The target is a C40 family peptidase from Clostridioides.

Target sequence: MYGAEGPNNFDCSGFTQWCYKQIGIKIPRTASAQSKAGKAVDLKDRSKWKAGDLLCRIGGGSSNHVVMYIGNNQIIHSPQTGDVVKIESVNSYRKGKAYTHVRRFI

Starting binder: QPIYTLKTGNEDVKSATMTDDEIVVEFKKDYKASPSRHAADAVGVFLEFIPVFGDSDMKGIVYDKKKRSVTIKIKIQ

Predicted structure:
Amino acid sequence: MYGAEGPNNFDCSGFTQWCYKQIGIKIPRTASAQSKAGKAVDLKDRSKWKAGDLLCRIGGGSSNHVVMYIGNNQIIHSPQTGDVVKIESVNSYRKGKAYTHVRRFI
Amino acid sequence: QPIYTLKTGNEDVKSATMTDDEIVVEFKKDYKASPSRHAADAVGVFLEFIPVFGDSDMKGIVYDKKKRSVTIKIKIQ
């Protein structure tokens, strides 16, 4: 069970926001706003991606989502409020949905 | 096998150490948070030290409730 103090759960963009808060970098609250902030990274060239980059899926008829790239074709994210933080393959999480933005804040 | 101490800015961290293949973040006993919150705090420590270590990959993350610690498996280079 979660502890009684402070926030216990994250949605996807709350998780990424909290991670960056720990290093003094304020990023926007929502996945949509995060997809427009920071520096653009080439979505089509994964050799340019670095650990810490945010992979955003915005629009396309599903809920917006954001995950953090952690190297080696893996991501870490909170899939939804109440879920545990998970590490997954960049490809397996997409489930047929394309990422739309890669953003860097470091 | 060298162990490096990471002087993180997170005041809720009791200790953060790094070896060739992992970062271990141990939290102070008076810091009460969910496993998800602890995991996010540890990812913050990982991010804090990316500029120091250069390219590194996170290979896994494990929370140990008894030790109040998060272990992040890494690969440097």

All structures and binding outcomes here are computed predictions, not measurements.

## Variant 1: p.Lys32Tyr/p.Phe46Val/p.Ile50Leu/p.Asp57Asn

In the starting binder, the first parent, helix residues Phe46 and Ile50 rest against target Ala51. Binder strand residue Asp57 meets target Gly71 and Asn72, while loop residue Lys32 has no lasting contact. In this variant, the binder's predicted hold on the target is weaker. None of the new residues keeps a stable contact. Losing the packing around target Ala51 may matter, but the substitutions cannot be judged separately.

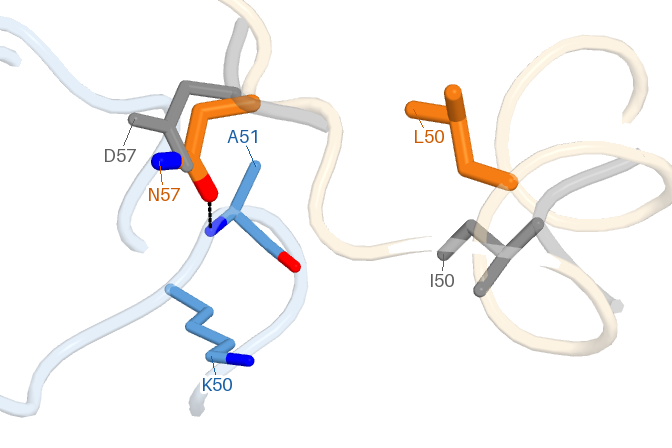
Substitutions p.Asp57Asn/p.Ile50Leu with the parent overlaid on the new pose, showing old side chains in gray, new ones in orange, and target Lys50 and Ala51 in blue. Each close-up shows one of several predicted models, with close polar atoms joined by dashes; the text goes by what most predictions agree on, which may be fewer bonds.

## Variant 2: p.Asp41Glu

Asp41, on the binder's helix, hydrogen-bonds to target Trp18. Upon p.Asp41Glu, the complex is predicted to form about as readily, so the parent stays. Glutamate keeps the bond and also reaches target Gln22, apparently to little effect.

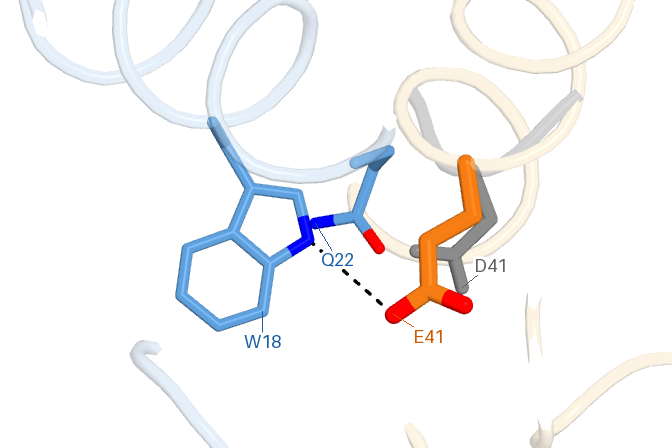
The p.Asp41Glu substitution beside target Trp18 and Gln22.

## Variant 3: p.Lys32Asp

This substitution reverses the charge of a binder loop residue that does not engage the target. Built from the parent, the variant is modelled as neither appreciably stronger nor weaker, and is not kept. Aspartate finds no partner either, which probably explains the indifference.

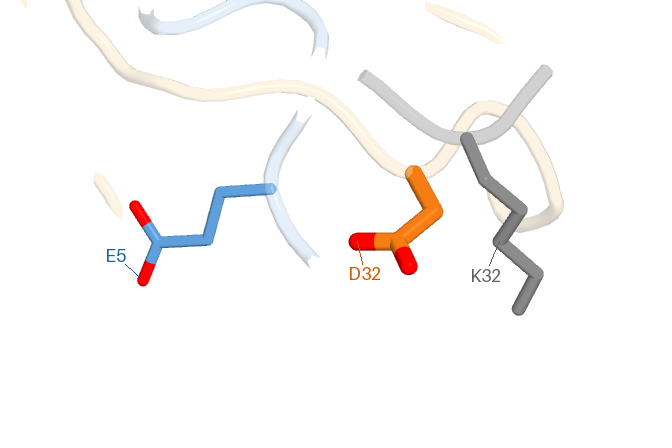
The p.Lys32Asp substitution, with target Glu5.

## Variant 4: p.Phe46Lys

Lysine replaces the binder's aromatic ring next to target Ala51. The prediction for p.Phe46Lys: a far worse binder. It cannot be placed reliably on the target. A flexible, charged side chain is probably a poor replacement for a ring covering nonpolar surface.

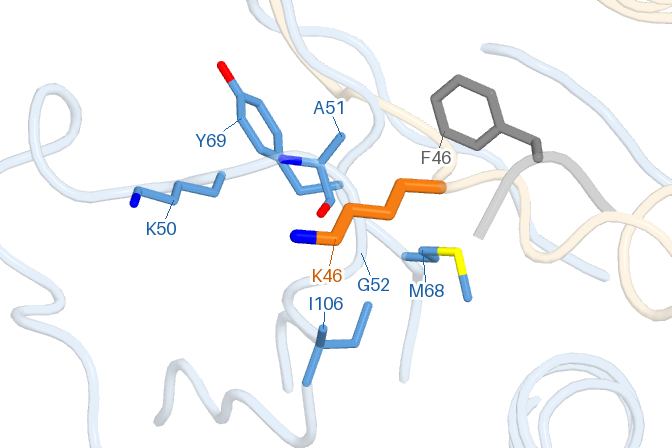
The p.Phe46Lys variant overlaid on the parent's pose, near target Ala51, Met68 and Tyr69.

## Variant 5: p.Arg37Gln

Binder helix residue Arg37 lies against target Phe10 and Trp18. With p.Arg37Gln, the binder's computed grip is weaker. Glutamine touches target Pro7 and Phe10 but loses Trp18. Arginine's length and flat, cationic tip plausibly suit that indole better than a shorter, neutral amide does.

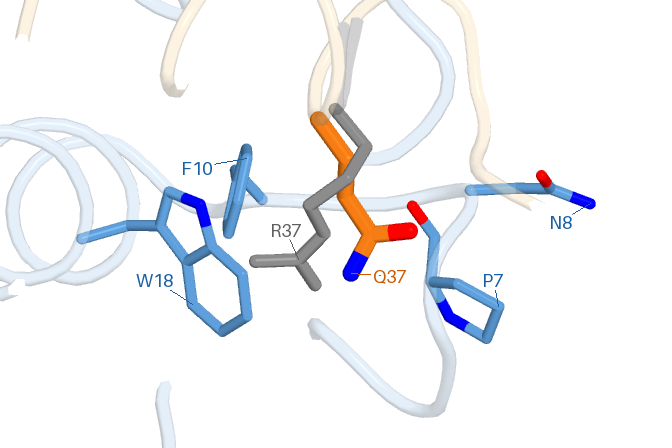
The p.Arg37Gln substitution among target Pro7, Phe10 and Trp18.

## Variant 6: p.Leu47Pro

Leu47, on the binder's helix, nestles among target Cys19, Tyr20, Ile23 and Met68. Upon p.Leu47Pro, the complex is expected to form far less readily. No trustworthy arrangement emerges. Proline cannot fill that hydrophobic patch as leucine does, and it lacks the backbone NH needed for helical hydrogen bonding, so both packing and shape may suffer.

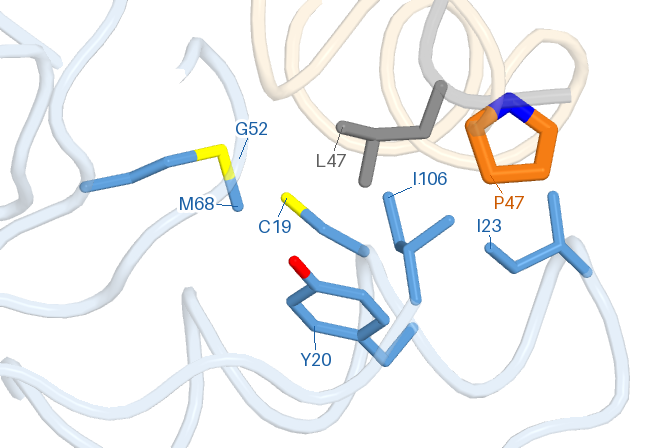
The p.Leu47Pro variant superimposed on the parent's pose, with target Cys19, Tyr20, Ile23 and Met68.

## Variant 7: p.Arg37Pro/p.Asp41Trp/p.Glu48Lys/p.Ile61Leu

Binder Arg37 contacts target Phe10 and Trp18, Asp41 bonds to target Trp18, Glu48 meets target Ile23, and Ile61 sits against target Ile76 and Ile87. Built from the parent, this variant is predicted to be the weaker binder. Its placement is too uncertain to read contacts from. Proline in the helix is a reasonable suspect, though it is not tested alone here.

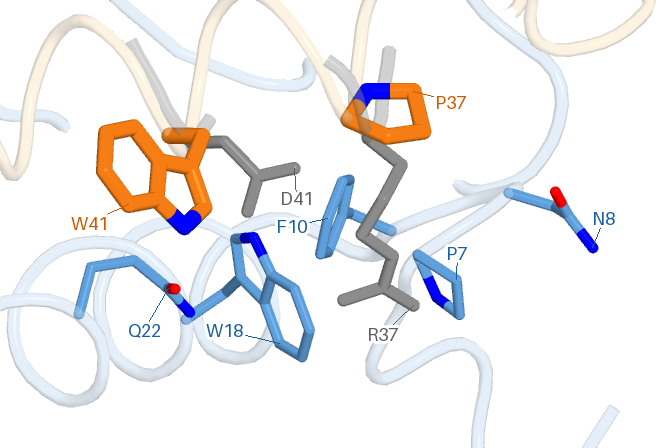
Substitutions p.Arg37Pro/p.Asp41Trp, with target Phe10, Trp18 and Gln22.

## Variant 8: p.Phe46Trp

Binder Phe46, which contacts target Ala51, receives a larger ring system. The computed result for p.Phe46Trp: a far better binder, and the new parent. Tryptophan keeps target Ala51 and extends to Ile70, while binder Met58 picks up target Ile87. The broader indole probably covers more nonpolar surface, which fits the poor showing of lysine and of the valine-containing variant.

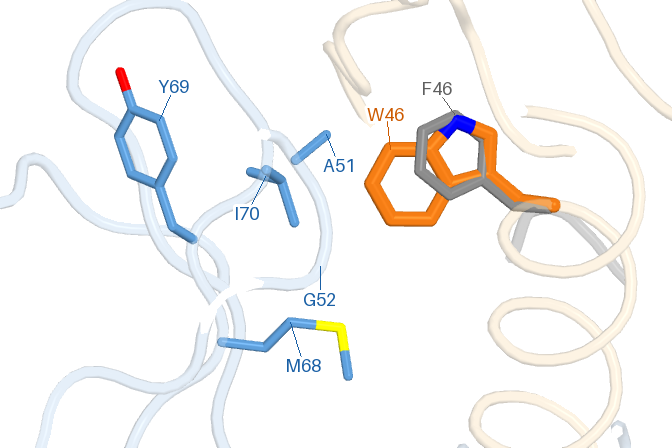
The p.Phe46Trp substitution beside target Ala51, Tyr69 and Ile70.

## Variant 9: p.Pro35Val/p.Ala40Asn/p.Leu47Pro/p.Asp57Glu

Binder Ala40 fits against target Phe10, Phe15 and Trp18. Binder Leu47 occupies its hydrophobic patch, Asp57 touches target Gly71, and Pro35 has no regular partner. In this variant, the modelled hold is far weaker than the new parent's. No dependable binding mode appears. Proline at 47 was very damaging alone and could suffice here, so little can be concluded about the other substitutions.

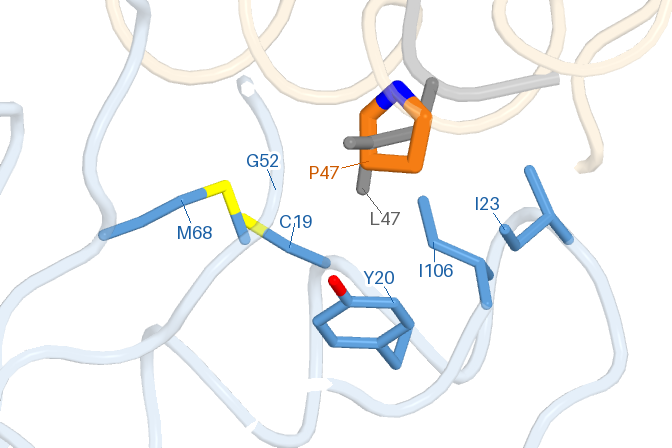
The p.Leu47Pro substitution, with target Cys19, Tyr20, Ile23 and Met68.

## Variant 10: p.Asp41Glu

In the Trp46 parent, binder Asp41 bonds to target Trp18 and already touches Gln22. Upon p.Asp41Glu, the predicted complex forms about as readily, and aspartate stays. Glutamate makes the same contacts, suggesting that either length of acidic side chain can serve the indole NH.

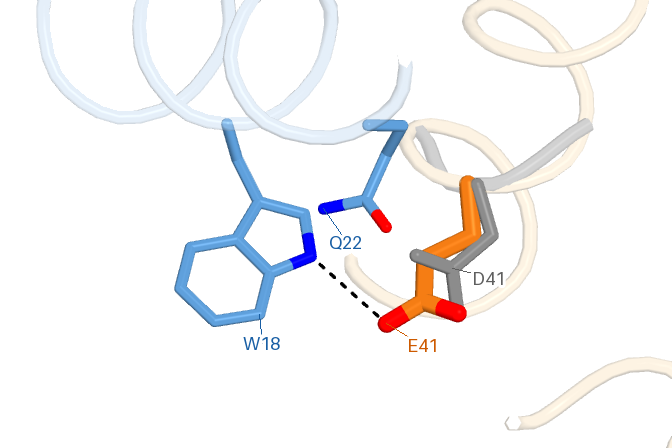
The p.Asp41Glu substitution next to target Trp18 and Gln22.

## Variant 11: p.Ser36Thr/p.Asp41Ser/p.Trp46Arg/p.Leu47Pro

Binder Ser36 hydrogen-bonds to target Asn9 and touches its neighbours Asn8 and Phe10. Binder Asp41 engages target Trp18 and Gln22, Trp46 covers target Ala51 and Ile70, and Leu47 fills the patch around target Cys19. Made from this parent, the variant is by far the weaker binder in the prediction. Its position on the target is unresolved. Proline at 47 could again be enough, and putting a charge at 46 may add to the damage.

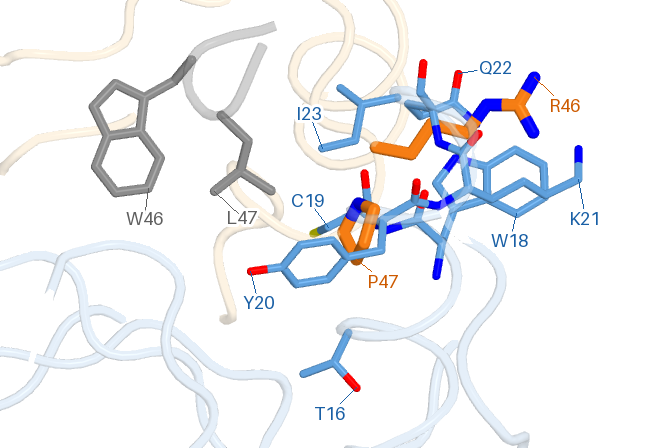
Substitutions p.Leu47Pro/p.Trp46Arg overlaid on the parent's pose, with target Trp18, Cys19, Tyr20 and Ile23.

## Variant 12: p.Lys65Arg

Binder Lys65 sits in a loop without a persistent target contact. The prediction for p.Lys65Arg: essentially no change in binding, so the parent stays. Arginine likewise finds no partner. Elsewhere, binder Ala39 gains a contact with target Val85, without evident benefit.

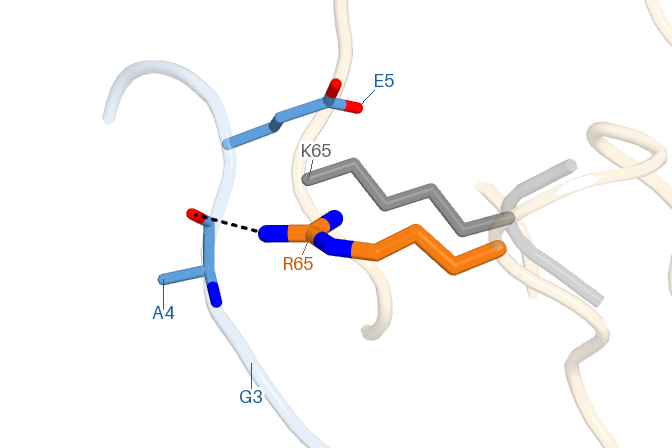
The p.Lys65Arg substitution, with target Gly3, Ala4 and Glu5.

## Variant 13: p.Pro51Ile/p.Ser56Met/p.Lys75Glu/p.Ile76Pro

The binder's helix residue Pro51 and strand residues Lys75 and Ile76 have no stable target contacts, and its Ser56 only grazes target Ala51 and Ile70. In this variant, the predicted hold is far stronger, and it becomes the parent.

Binder Ile51 now rests against target Ile106, although binder Ile50 loses target Ala51. The new Met56 merely brushes target Ala51, and Glu75 and Pro76 remain unengaged. Isoleucine at 51 is a plausible contributor, since it adds hydrophobic packing and removes a helical proline, but no variant isolates it.

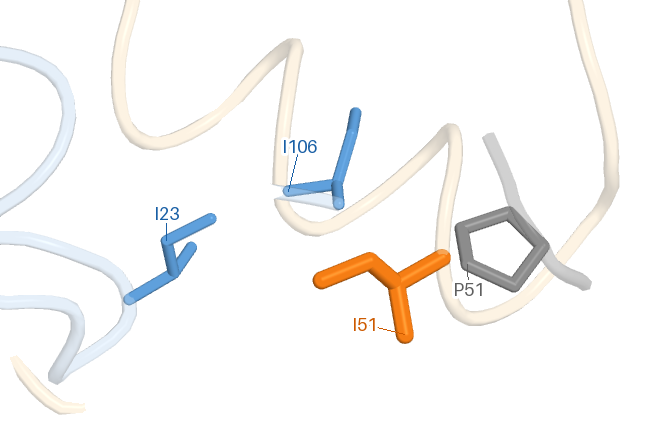
The p.Pro51Ile substitution near target Ile23 and Ile106.

## Variant 14: p.Pro35Tyr/p.Ala40Lys/p.Gly44Tyr/p.Glu48Pro

Along the binder's helix, Pro35 has no steady partner, Ala40 faces the target's aromatic cluster, Gly44 skims target Cys19, Gln22 and Ile23, and Glu48 touches target Ile23. Upon these substitutions, the complex is expected to form far less readily. The model settles on no reliable pose. Large side chains at 40 and 44 may keep the helix from approaching, and proline at 48 may distort it, but these effects cannot be separated.

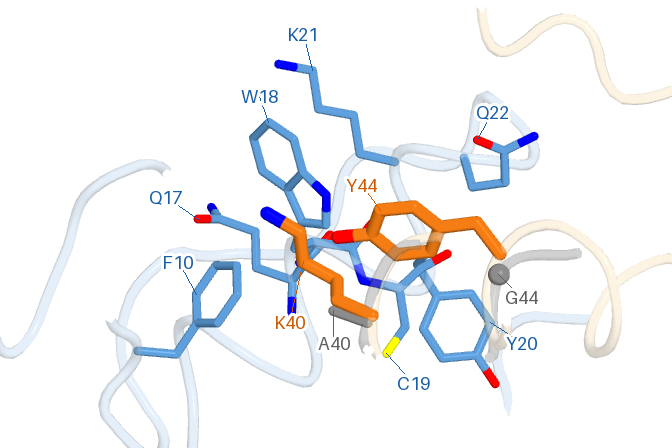
Substitutions p.Ala40Lys/p.Gly44Tyr superimposed on the parent's pose, with target Phe10, Trp18, Cys19 and Gln22.

## Variant 15: p.Ser36Ala

In the current parent, binder Ser36 only brushes the target loops around Phe10 and Val85. The p.Ser36Ala variant built from it is computed to be about equally strong, and is not kept. Alanine lightly touches target Asn8, Phe10 and Val85, so the hydroxyl seems dispensable in this background.

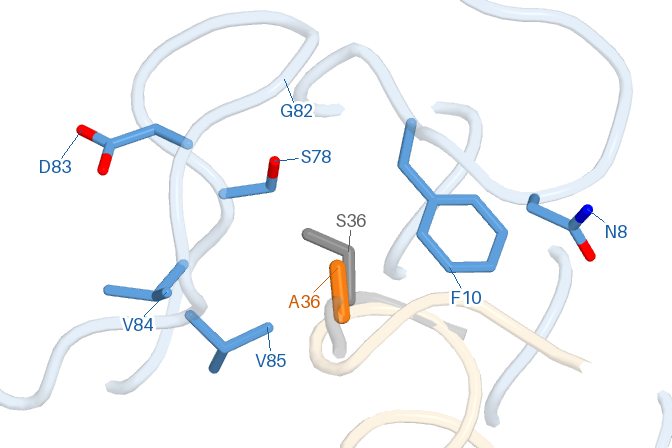
The p.Ser36Ala substitution among target Asn8, Phe10 and Val85.

## Variant 16: p.Asp41Trp/p.Asp55Glu/p.Met56Phe/p.Lys59Tyr

Binder Asp41 bonds to target Trp18, Asp55 grazes target Lys50, Met56 grazes target Ala51, and Lys59 has no lasting contact. The modelled result for this set: a worse binder.

Binder Trp41 lies against target Trp18 and Gln22 without the hydrogen bond, and binder Asn10 loses its bond to target Gln22. Binder Glu55 gains packing with target Lys50 and Ala51, plus a bond to the latter's backbone, while the new Phe56 and Tyr59 make only glancing contact. The lost polar interactions may outweigh these gains.

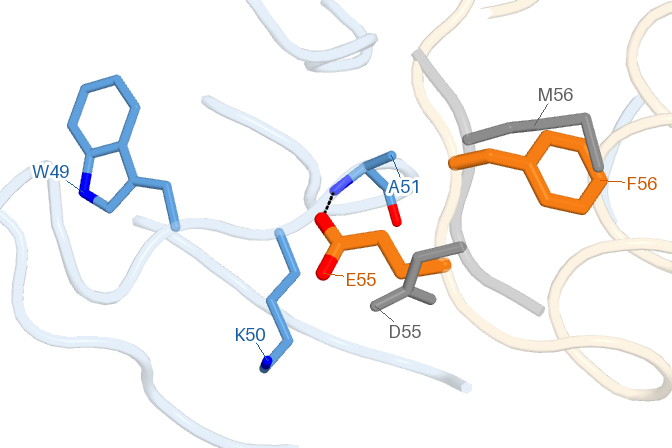
Substitutions p.Asp55Glu/p.Met56Phe beside target Trp49, Lys50 and Ala51.

## Variant 17: p.Ser36Ile/p.Val43Gln/p.Met56Ile/p.Met58Trp

Binder Val43 sits against target Cys19 and Met68. Binder Met58 packs with target Ile70 and shares a backbone hydrogen bond with it, while Ser36 and Met56 hardly touch the target. In this variant, the predicted hold is far weaker.

Binder Ile36 now meets target Phe10, Val84 and Val85, Gln43 adds target Phe15 and Ile76, and Trp58 keeps the backbone bond while adding target Ile76 and Ile87. Binder Ile56 stays peripheral, Ile50 gains target Ile106, and Ile61 loses target Ile76. Extra contact need not mean a better fit: burying a polar amide at 43 may be costly, and tryptophan may crowd binder Ile61, though neither is tested alone.

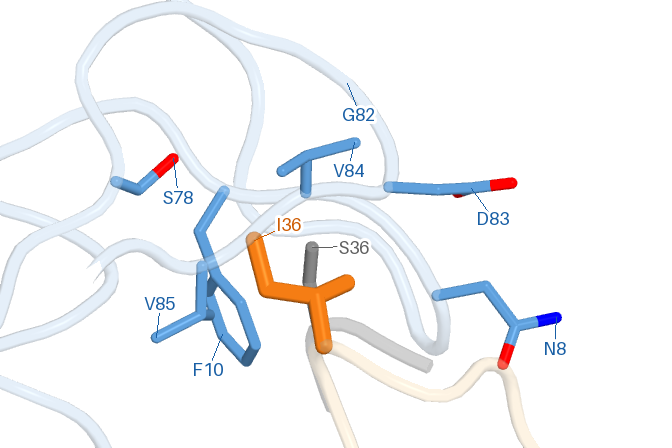
The p.Ser36Ile substitution among target Phe10, Val84 and Val85.

## The best design and what the predictions favor

The best design is variant 13, carrying p.Phe46Trp/p.Pro51Ile/p.Ser56Met/p.Lys75Glu/p.Ile76Pro. It is predicted to bind far better than the starting binder, with a confidently modelled interface.

Final binder: QPIYTLKTGNEDVKSATMTDDEIVVEFKKDYKASPSRHAADAVGVWLEFIIVFGDMDMKGIVYDKKKRSVTIKIEPQ

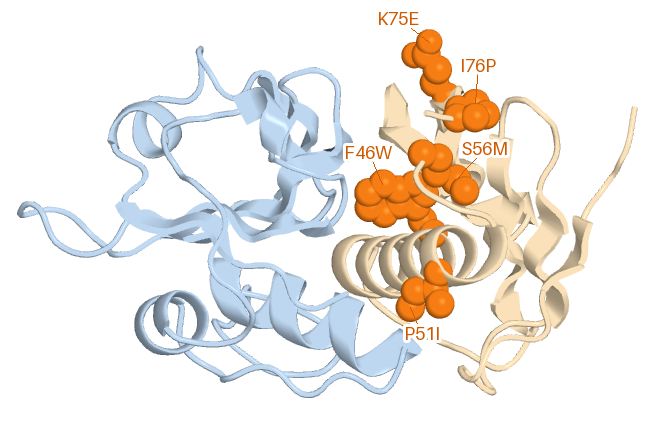
The final complex, with the target in pale blue, the binder in pale orange, and side chains that differ from the start as orange spheres.

The predictions favor an intact binder helix with a hydrophobic face. The clearest preferences are tryptophan at 46, over target Ala51 and Ile70, and keeping leucine at 47, against target Cys19, Tyr20, Ile23 and Met68. Small residues at 40 and 44, valine at 43, and isoleucine at 51 reaching target Ile106 also look favorable, although that evidence comes from combined substitutions.

Around target Trp18, the models favor arginine at binder position 37 and either aspartate or glutamate at 41, with binder Asn10 bonding to nearby target Gln22. A binder strand completes the interface, with Met58 pairing its backbone with target Ile70 and Ile61 packing against target Ile76 and Ile87.

The predictions argue against new prolines in the helix, especially at 47, and against positive charge at 46. More tentatively, they disfavor bulk at 40, 41 and 44 and a polar side chain at 43. The single substitutions tried at binder positions 32, 36 and 65 make little predicted difference.